# Tuning a nanobody against a DUF4124 protein

The target is a DUF4124 domain-containing protein from the bacterial family Comamonadaceae. The site spans a helical stretch, neighboring strands and loops, where hydrophobic side chains lie among positively charged ones.

Target sequence: MRYFFLLLFALFLSVAQAHTYKCKDKNGNWTEQACPDYEQRKQEEINKLSKQIEMKNWEPRIGMSASEVSQVIKSDQCRSTKAYKWCGPFKINATKTARGTREQWVFTNYNGMPLWYLYFDNGILVTIQD

Starting nanobody (VHH): DVQLVESGGGSVQAGGSLRLSCAASGKTDDLQLMGWFRQAPGKEREGVAAGATKLDWTYYADSVKGRFTVSLDNAENTVYLQMNSLKPEDTALYYCAASRFMYFGEIRPEDFNYWGQGTQVTVSS

Modelled complex:
């Protein structure tokens, strides 16, 4: 909990350095805080950082469909944090059986070494091996 | 290994259409993505379009959305690029590419393992 808030604060400071929008205050100084939309822009930046952190905490759950998992990991949040576990590269191995299709999603590092696995029966997540 | 052979390039007037084909042969069952890159003279190779071989997913560069359609025929290990409403800025050497890895988002050359030799597309005004 405490390190989560420190991480969010550090990420906010990094984004704030890219932020150059300033307005004139009562003393004639140019500051971000003097802008009428400062609180809104600050909140939008916090929301973006919070979504990035939430994607690092998101995990697939047994019973999710392959479509649902795909929609989460193809999101902008996942693409911006592609070093996160479930946002990295993966391979799909599919096997046709008499009862339908079984899929193994093999998540790898960028050298192709297998790290984590998702197993789908007919598009439904049934096993997580992490 | 995997070999990629493009065909269908050529010259066309602006507003015209071309269809590119790329047949994959060899150990193709490991392929996860197939797609198209292009390189105009003096420019870096850029991603155009791609499709996943094992998921219902496609990627299109903003510059080609609505004009280009990528499709895959997994039975023939072939990827197609239908290019409609062609513009002079589409003139480039078009490369077929394939990857052993799936990931979502903008395609980048360093993420692709196999490459064709390229087919020229020239669009005159």
């Amino acid at each position: 909990m405490r390190y989560f808030f420190l991480l969010l604060f550090a990420l906010f400071l990094s984004v704030a350095q890219a932020h150059t929008y300033k307005c004139k205050d009562k003393n004639g100084n140019w500051t971000e805080q003097a802008c009428p939309d400062y609180e809104q822009r600050k909140q939008e930046e916090i929301n973006k950082l919070s979504k990035q952190i939430e994607m690092k905490n998101w995990e697939p759950r047994i019973g999710m469909s392959a479509s649902e998992v795909s929609q989460v990991i193809k999101s902008d949040q996942c693409r911006s944090t592609k070093a996160y576990k479930w946002c990295g590269p993966f391979k799909i191995n599919a096997t046709k059986t008499a009862r339908g299709t079984r899929e193994q999603w093999v998540f790898t590092n960028y050298n192709g070494m297998p790290l984590w696995y998702l197993y789908f029966d007919n598009g439904i997540l049934v096993t997580i091996q992490d | 290994d995997v070999q990629l052979v493009e065909s269908g390039g050529g010259s066309v007037q602006a507003g015209g259409s071309l269809r590119l084909s790329c047949a994959a042969s060899g150990k193709t069952d490991d392929l996860q993505l197939m797609g198209w890159f292009r390189q105009a003279p003096g420019k870096e190779r850029e991603g155009v379009a791609a499709g996943a071989t094992k998921l219902d997913w496609t990627y299109y560069a903003d510059s080609v959305k609505g004009r280009f359609t990528v499709s895959l025929d997994n039975a023939e290990n072939t990827v197609y690029l239908q290019m409609n409403s062609l513009k002079p800025e589409d003139t480039a050497l078009y490369y077929c590419a394939a990857s052993r890895f799936m990931y979502f988002g903008e395609i980048r050359p360093e993420d692709f393992n196999y490459w064709g030799q390229g087919t020229q597309v020239t669009v005159s005004s």

All structures and binding outcomes here come from computation, not experiment. Numbering runs sequentially along each chain and follows no antibody scheme. Every swap is in one of the nanobody's binding loops (CDR1 to CDR3), and each round is compared with the incumbent, the best design so far.

## Round 1

Binder K54 in CDR2 rests on target I92, and F104 in CDR3 nestles among target S70, I73, K74 and F90. Which way do K54W and F104M shift predicted affinity?

Downward, so the starting design stays. The variant has no reliable modelled pose. Tryptophan may be too bulky, or flexible methionine may replace a flat ring poorly.

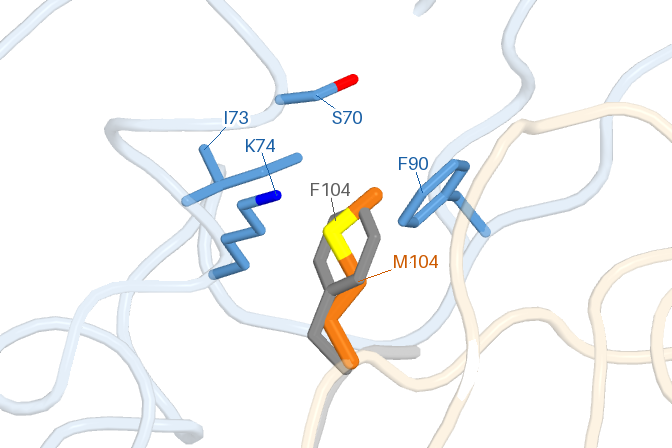
F104M overlaid on the earlier pose, with the old side chain gray, the new one orange, and target S70, I73, K74 and F90 blue. Throughout, dashed lines are the polar contacts of just the one model drawn; the text goes by what most predictions agree on, which may be fewer bonds.

## Round 2

Binder L55 in CDR2 touches target F90, I92 and W105, while F104 lies between the target's helix and F90. What is the expected effect of L55M with F104D?

They are expected to diminish binding and are dropped. The new contacts are uncertain, but burying a charged aspartate against hydrophobic side chains is probably costly.

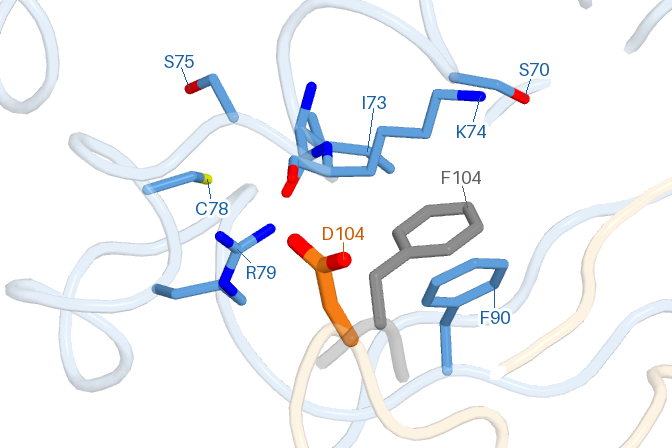
F104D overlaid on the earlier pose, near target I73, K74, R79 and F90.

## Round 3

In CDR3, F101 meets target K91 and G112, and M102 lies against target F90, their backbones hydrogen-bonded. What do F101D and M102E do to the strength of the complex?

They are predicted to weaken it, and the incumbent stands. No convincing pose emerges. Acids might seem suited to a lysine-rich site, but the lost nonpolar packing likely outweighs any attraction.

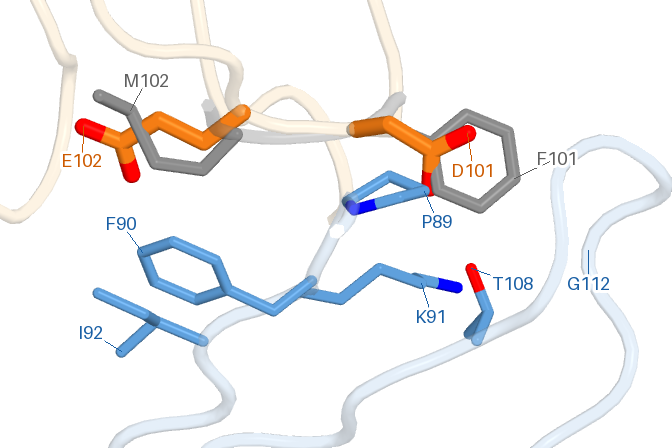
F101D and M102E overlaid on the earlier pose, beside target F90, K91 and G112.

## Round 4

Binder F101 leans on target K91 and G112, while its CDR3 neighbor Y103 only grazes target P89 and F90. Would F101Y with Y103R be a gain or a loss?

A predicted gain, and both carry forward. Y101 keeps the old ring's contacts, and R103 reaches target Y110, though it sits near the like charge of target R79. Keeping the ring while adding a contact may explain the gain, but neither swap is tested alone.

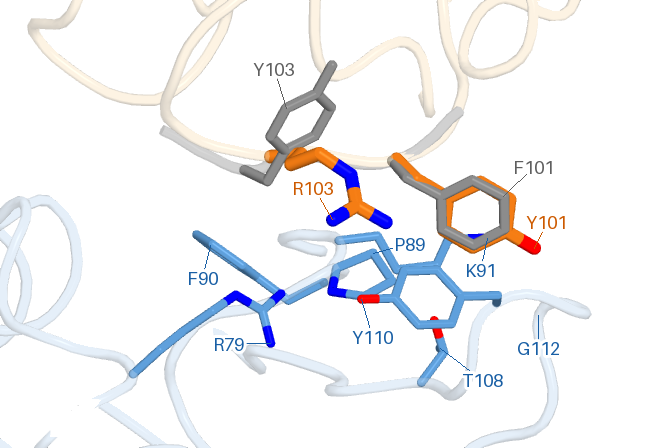
F101Y and Y103R with target R79, K91, Y110 and G112.

## Round 5

Binder R103 now touches target Y110 near R79, and F104 contacts target I73, K74 and F90. Is R103I with F104Y an upgrade over the incumbent?

No, it is a predicted downgrade and is set aside. The binder cannot be placed with confidence. Even tyrosine's extra hydroxyl may be unwelcome at 104, although branched isoleucine could also disturb the loop.

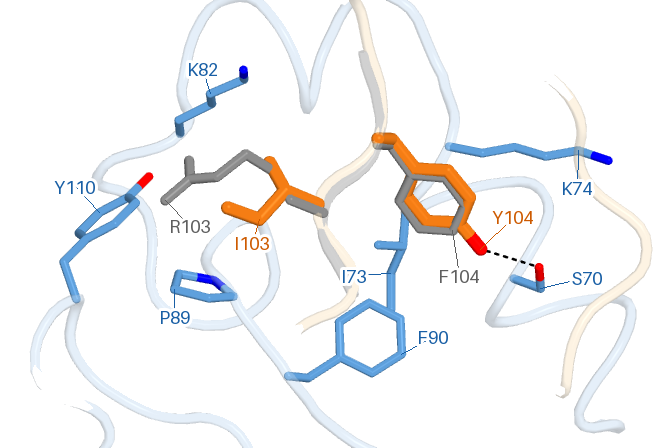
F104Y and R103I with target I73, K74, F90 and Y110.

## Round 6

Q32 in CDR1 lies along target K91 and hydrogen-bonds to the backbone of target I92. Binder L55 covers target F90, I92 and W105. What happens to affinity with Q32Y and L55I?

Predicted affinity falls sharply, and the incumbent remains. No dependable pose results. Tyrosine probably cannot reproduce glutamine's hydrogen bond, though this round cannot separate the two swaps.

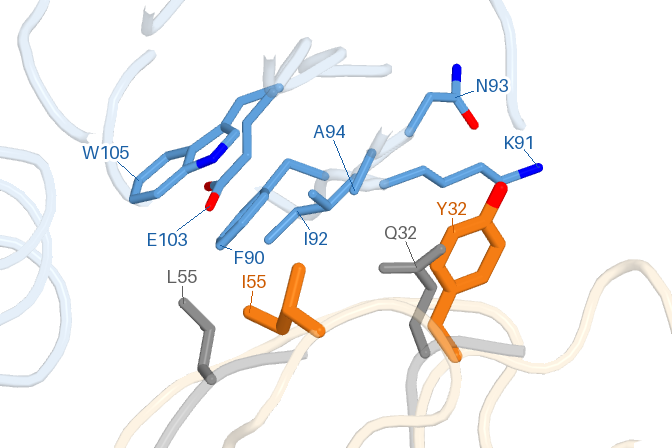
Q32Y and L55I with target F90, K91, I92 and W105.

## Round 7

In the incumbent, K54 touches target I92 and hydrogen-bonds to its backbone, while M102 does likewise with target F90. In which direction do K54F and M102F move affinity?

Steeply downward in the prediction, so neither is kept. The binding geometry is unresolved. Phenylalanine's side chain cannot donate a hydrogen bond as lysine's can, and a ring at 102 may crowd the paired backbones.

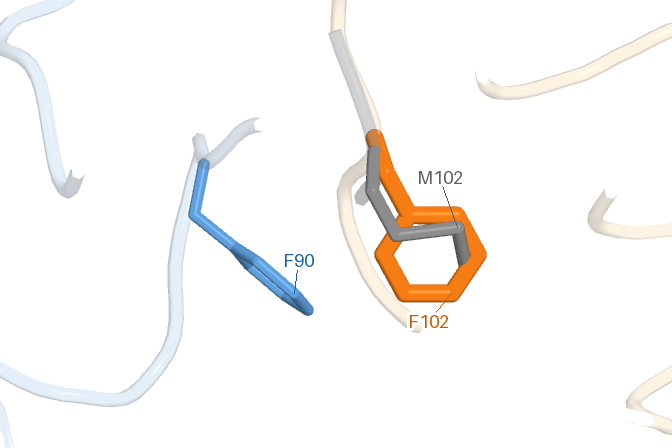
M102F overlaid on the earlier pose, beside target F90.

## Round 8

W57 in CDR2 now only brushes target K74, and R100 in CDR3 scarcely reaches target K91. How are W57Y and R100E expected to affect binding?

They are expected to enhance it greatly, making a new incumbent. Y57 settles against target K74, E100 remains at the fringe of target K91, and binder R103 is no longer close to target R79. Trading a positive charge for a negative one plausibly suits this basic surface, and the smaller ring may fit better. Either could be responsible.

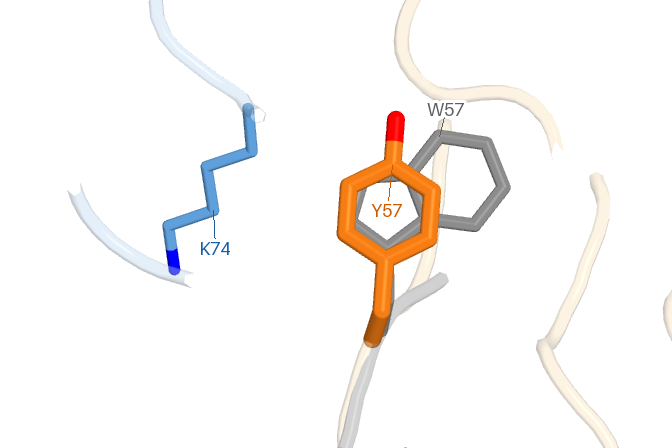
W57Y beside target K74.

## Round 9

Binder Y57 rests on target K74, and M102 holds target F90 through packing and a backbone hydrogen bond. What do Y57I and M102T do to the complex?

They weaken it greatly in the prediction and are discarded. There is no trustworthy pose to inspect. Both replacements are shorter and branch near the backbone, so they may fall short of the surfaces their predecessors cover.

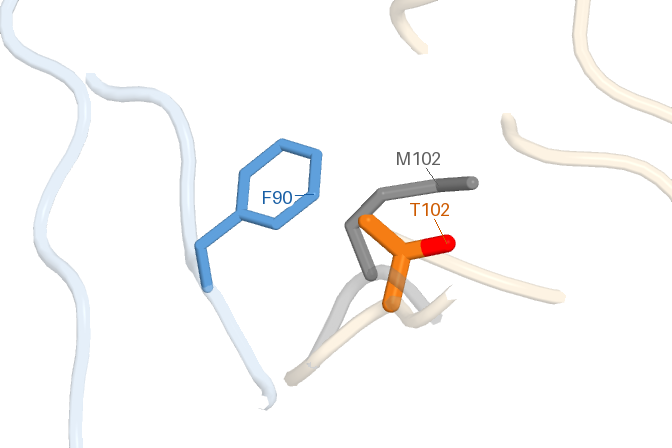
M102T beside target F90.

## Round 10

Binder Y101 contacts target K91 and G112, and R103 now lies against target P89. Do Y101Q and R103Y amount to a gain or a loss?

A predicted loss, so the incumbent holds. Y103 retains the contact with target P89, while Q101 leaves target K91 and G112 for P89 as well. The missing ring at 101 seems the likelier cause.

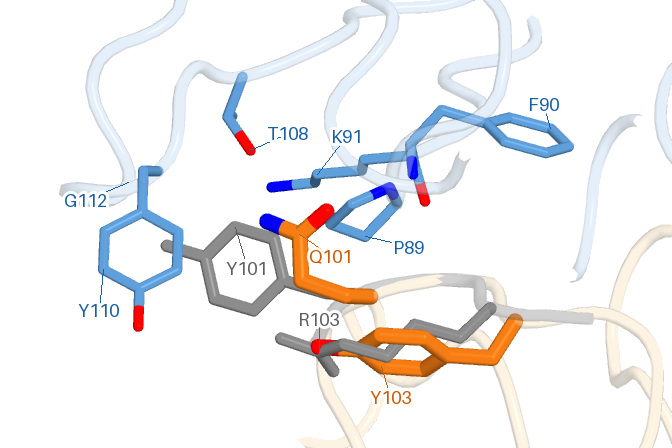
Y101Q and R103Y with target P89, K91 and G112.

## Round 11

Binder Y57 and F104 both touch target K74, with F104 also meeting target I73 and F90. Does Y57W with F104L improve on the incumbent?

No, it is a large predicted downgrade and is not kept. W57 still meets target K74, and L104 keeps the ring's partners and adds target S70. Binder Y101, M102 and R103 even gain contacts with target T108, I92 and Y110, respectively. These contacts do not explain the loss, a reminder that touching more need not mean fitting better.

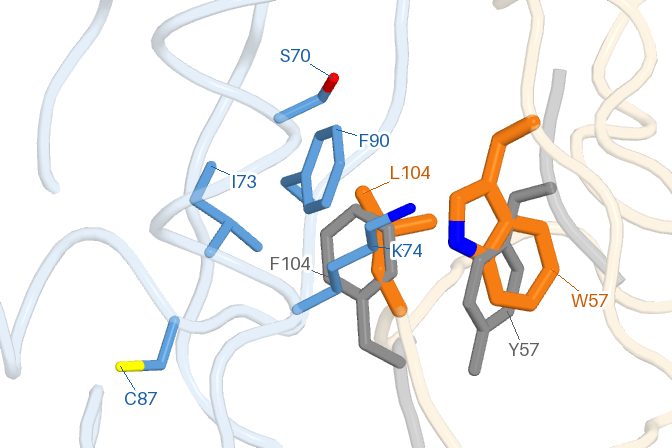
F104L and Y57W with target S70, I73, K74 and F90.

## Round 12

Binder M102 pairs with the backbone of target F90, and F104 sits against target I73, K74 and F90. What becomes of affinity when M102Y and F104D are introduced?

Computed affinity plunges, leaving the incumbent in place. The variant finds no well-defined position. As in round 2, aspartate likely suits the hydrophobic patch poorly, and a ring at 102 may again be too wide.

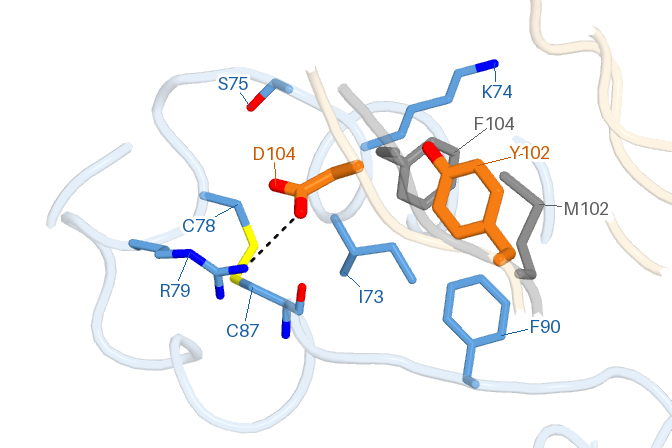
F104D and M102Y with target I73, K74, R79 and F90.

## Round 13

The binder's Y101 ring covers target K91 and G112, and its F104 ring covers target I73, K74 and F90. Which way do Y101S and F104G push affinity?

Far downward, by prediction, and both are rejected. The pose is too uncertain to assign contacts. Removing both rings probably strips away much of CDR3's packing surface, and glycine may loosen the loop.

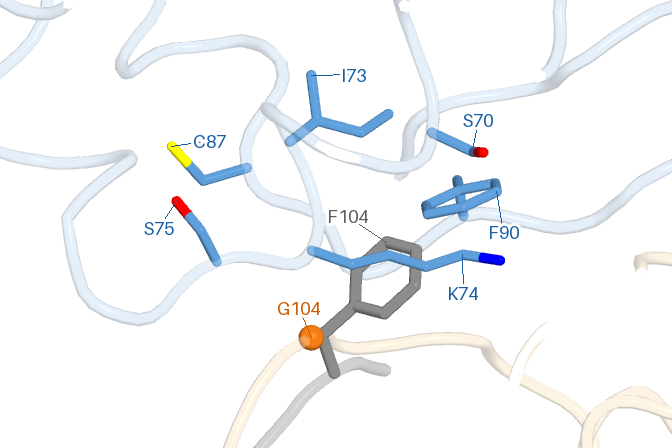
F104G with target S70, I73, K74 and F90.

## Round 14

Binder Y57 lies along target K74, and Y101 along target K91 and G112. What effect should we expect from Y57G and Y101G?

Binding is expected to diminish greatly, so nothing carries forward. No credible arrangement is found. Aromatic rings can pack against the hydrocarbon stem of lysine, and glycine presumably forfeits that at both positions.

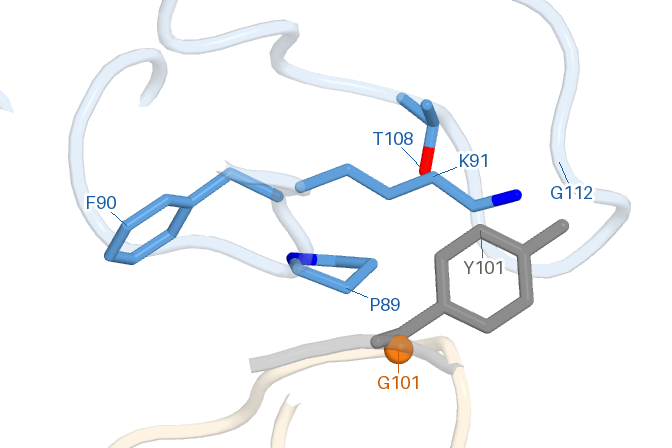
Y101G overlaid on the earlier pose, near target P89, K91 and G112.

## Round 15

Binder K54 and M102 contact target I92 and F90, respectively, each hydrogen-bonding to its partner's backbone. How do K54F and M102V change the strength of the complex?

The modelled complex weakens, and the incumbent stays. V102 preserves both the packing and the backbone bond with target F90. F54 still touches target I92 but loses its hydrogen bond. That loss may contribute, as may valine's shorter reach.

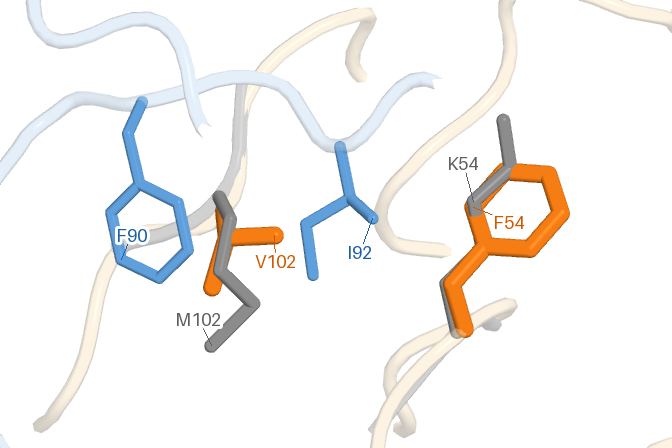
M102V and K54F with target F90 and I92.

## Round 16

Binder L55 sits on target F90, I92 and W105, and R103 on target P89. Would L55I with R103Y be a gain or a loss for binding?

A predicted gain, and the pair is adopted. The pose shifts: I55 contacts target I92 and E103, while binder Y103 only skims target R79 and K82. Binder Y101, M102 and F104 pick up target F90, I92 and W105, respectively. The reseating may help, as may shedding a positive charge. Each swap also appears in an earlier losing pair, so its partner or the surrounding sequence probably matters there.

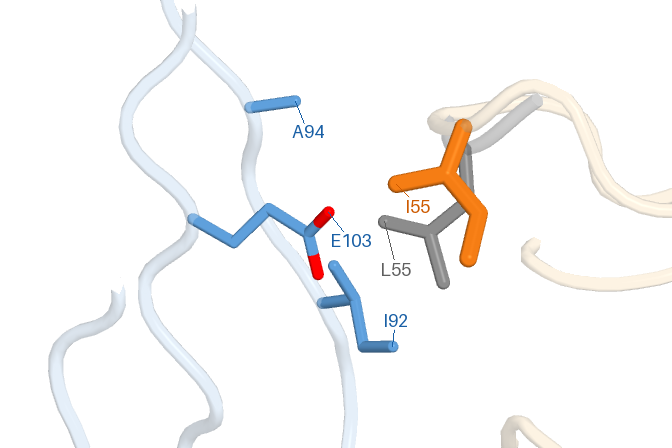
L55I with target I92, A94 and E103, the old binder overlaid on the new pose.

## The resulting design

The round 16 design is the overall best, with far better predicted binding than the start. It carries L55I, W57Y, R100E and F101Y, and position 103 is back to tyrosine.

Final sequence: DVQLVESGGGSVQAGGSLRLSCAASGKTDDLQLMGWFRQAPGKEREGVAAGATKIDYTYYADSVKGRFTVSLDNAENTVYLQMNSLKPEDTALYYCAASEYMYFGEIRPEDFNYWGQGTQVTVSS

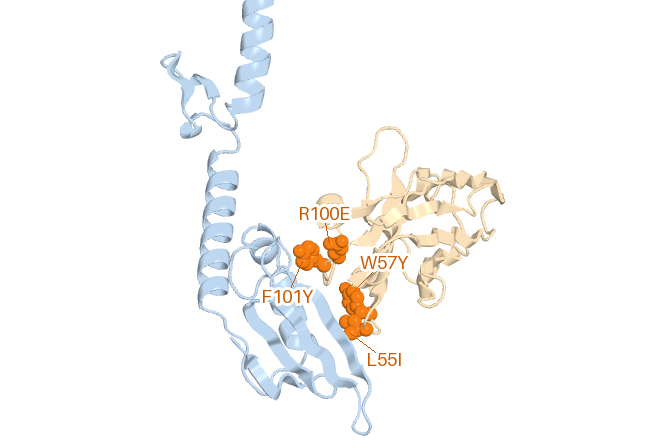
The final complex, with the target pale blue, the binder pale orange and side chains that differ from the start as orange spheres.

## What does this target want from a binder?

The predictions favor a CDR3 that packs around target F90: an aromatic ring at 101 against target K91, methionine at 102 with its backbone bonded to F90, and phenylalanine at 104 between the target's helix and strands. Beside these, they favor keeping binder Q32, which hydrogen-bonds to the backbone of target I92, with K54 and a branched hydrophobic residue at 55 against that same isoleucine.

At the rim, less positive charge appears helpful. Binder E100 arrives together with Y57 in a large predicted gain, though neither is a main contact in the final pose. There, binder D111 forms salt bridges with target R79 and K82, while binder R108 remains near the like charge of R79. Binder position 103 accommodates tyrosine or arginine.

The predictions argue against acids in the hydrophobic center and against removing the rings at 57, 101 or 104. Every pair that alters binder 32, 54, 102 or 104 fares worse, although paired swaps leave each position's share uncertain.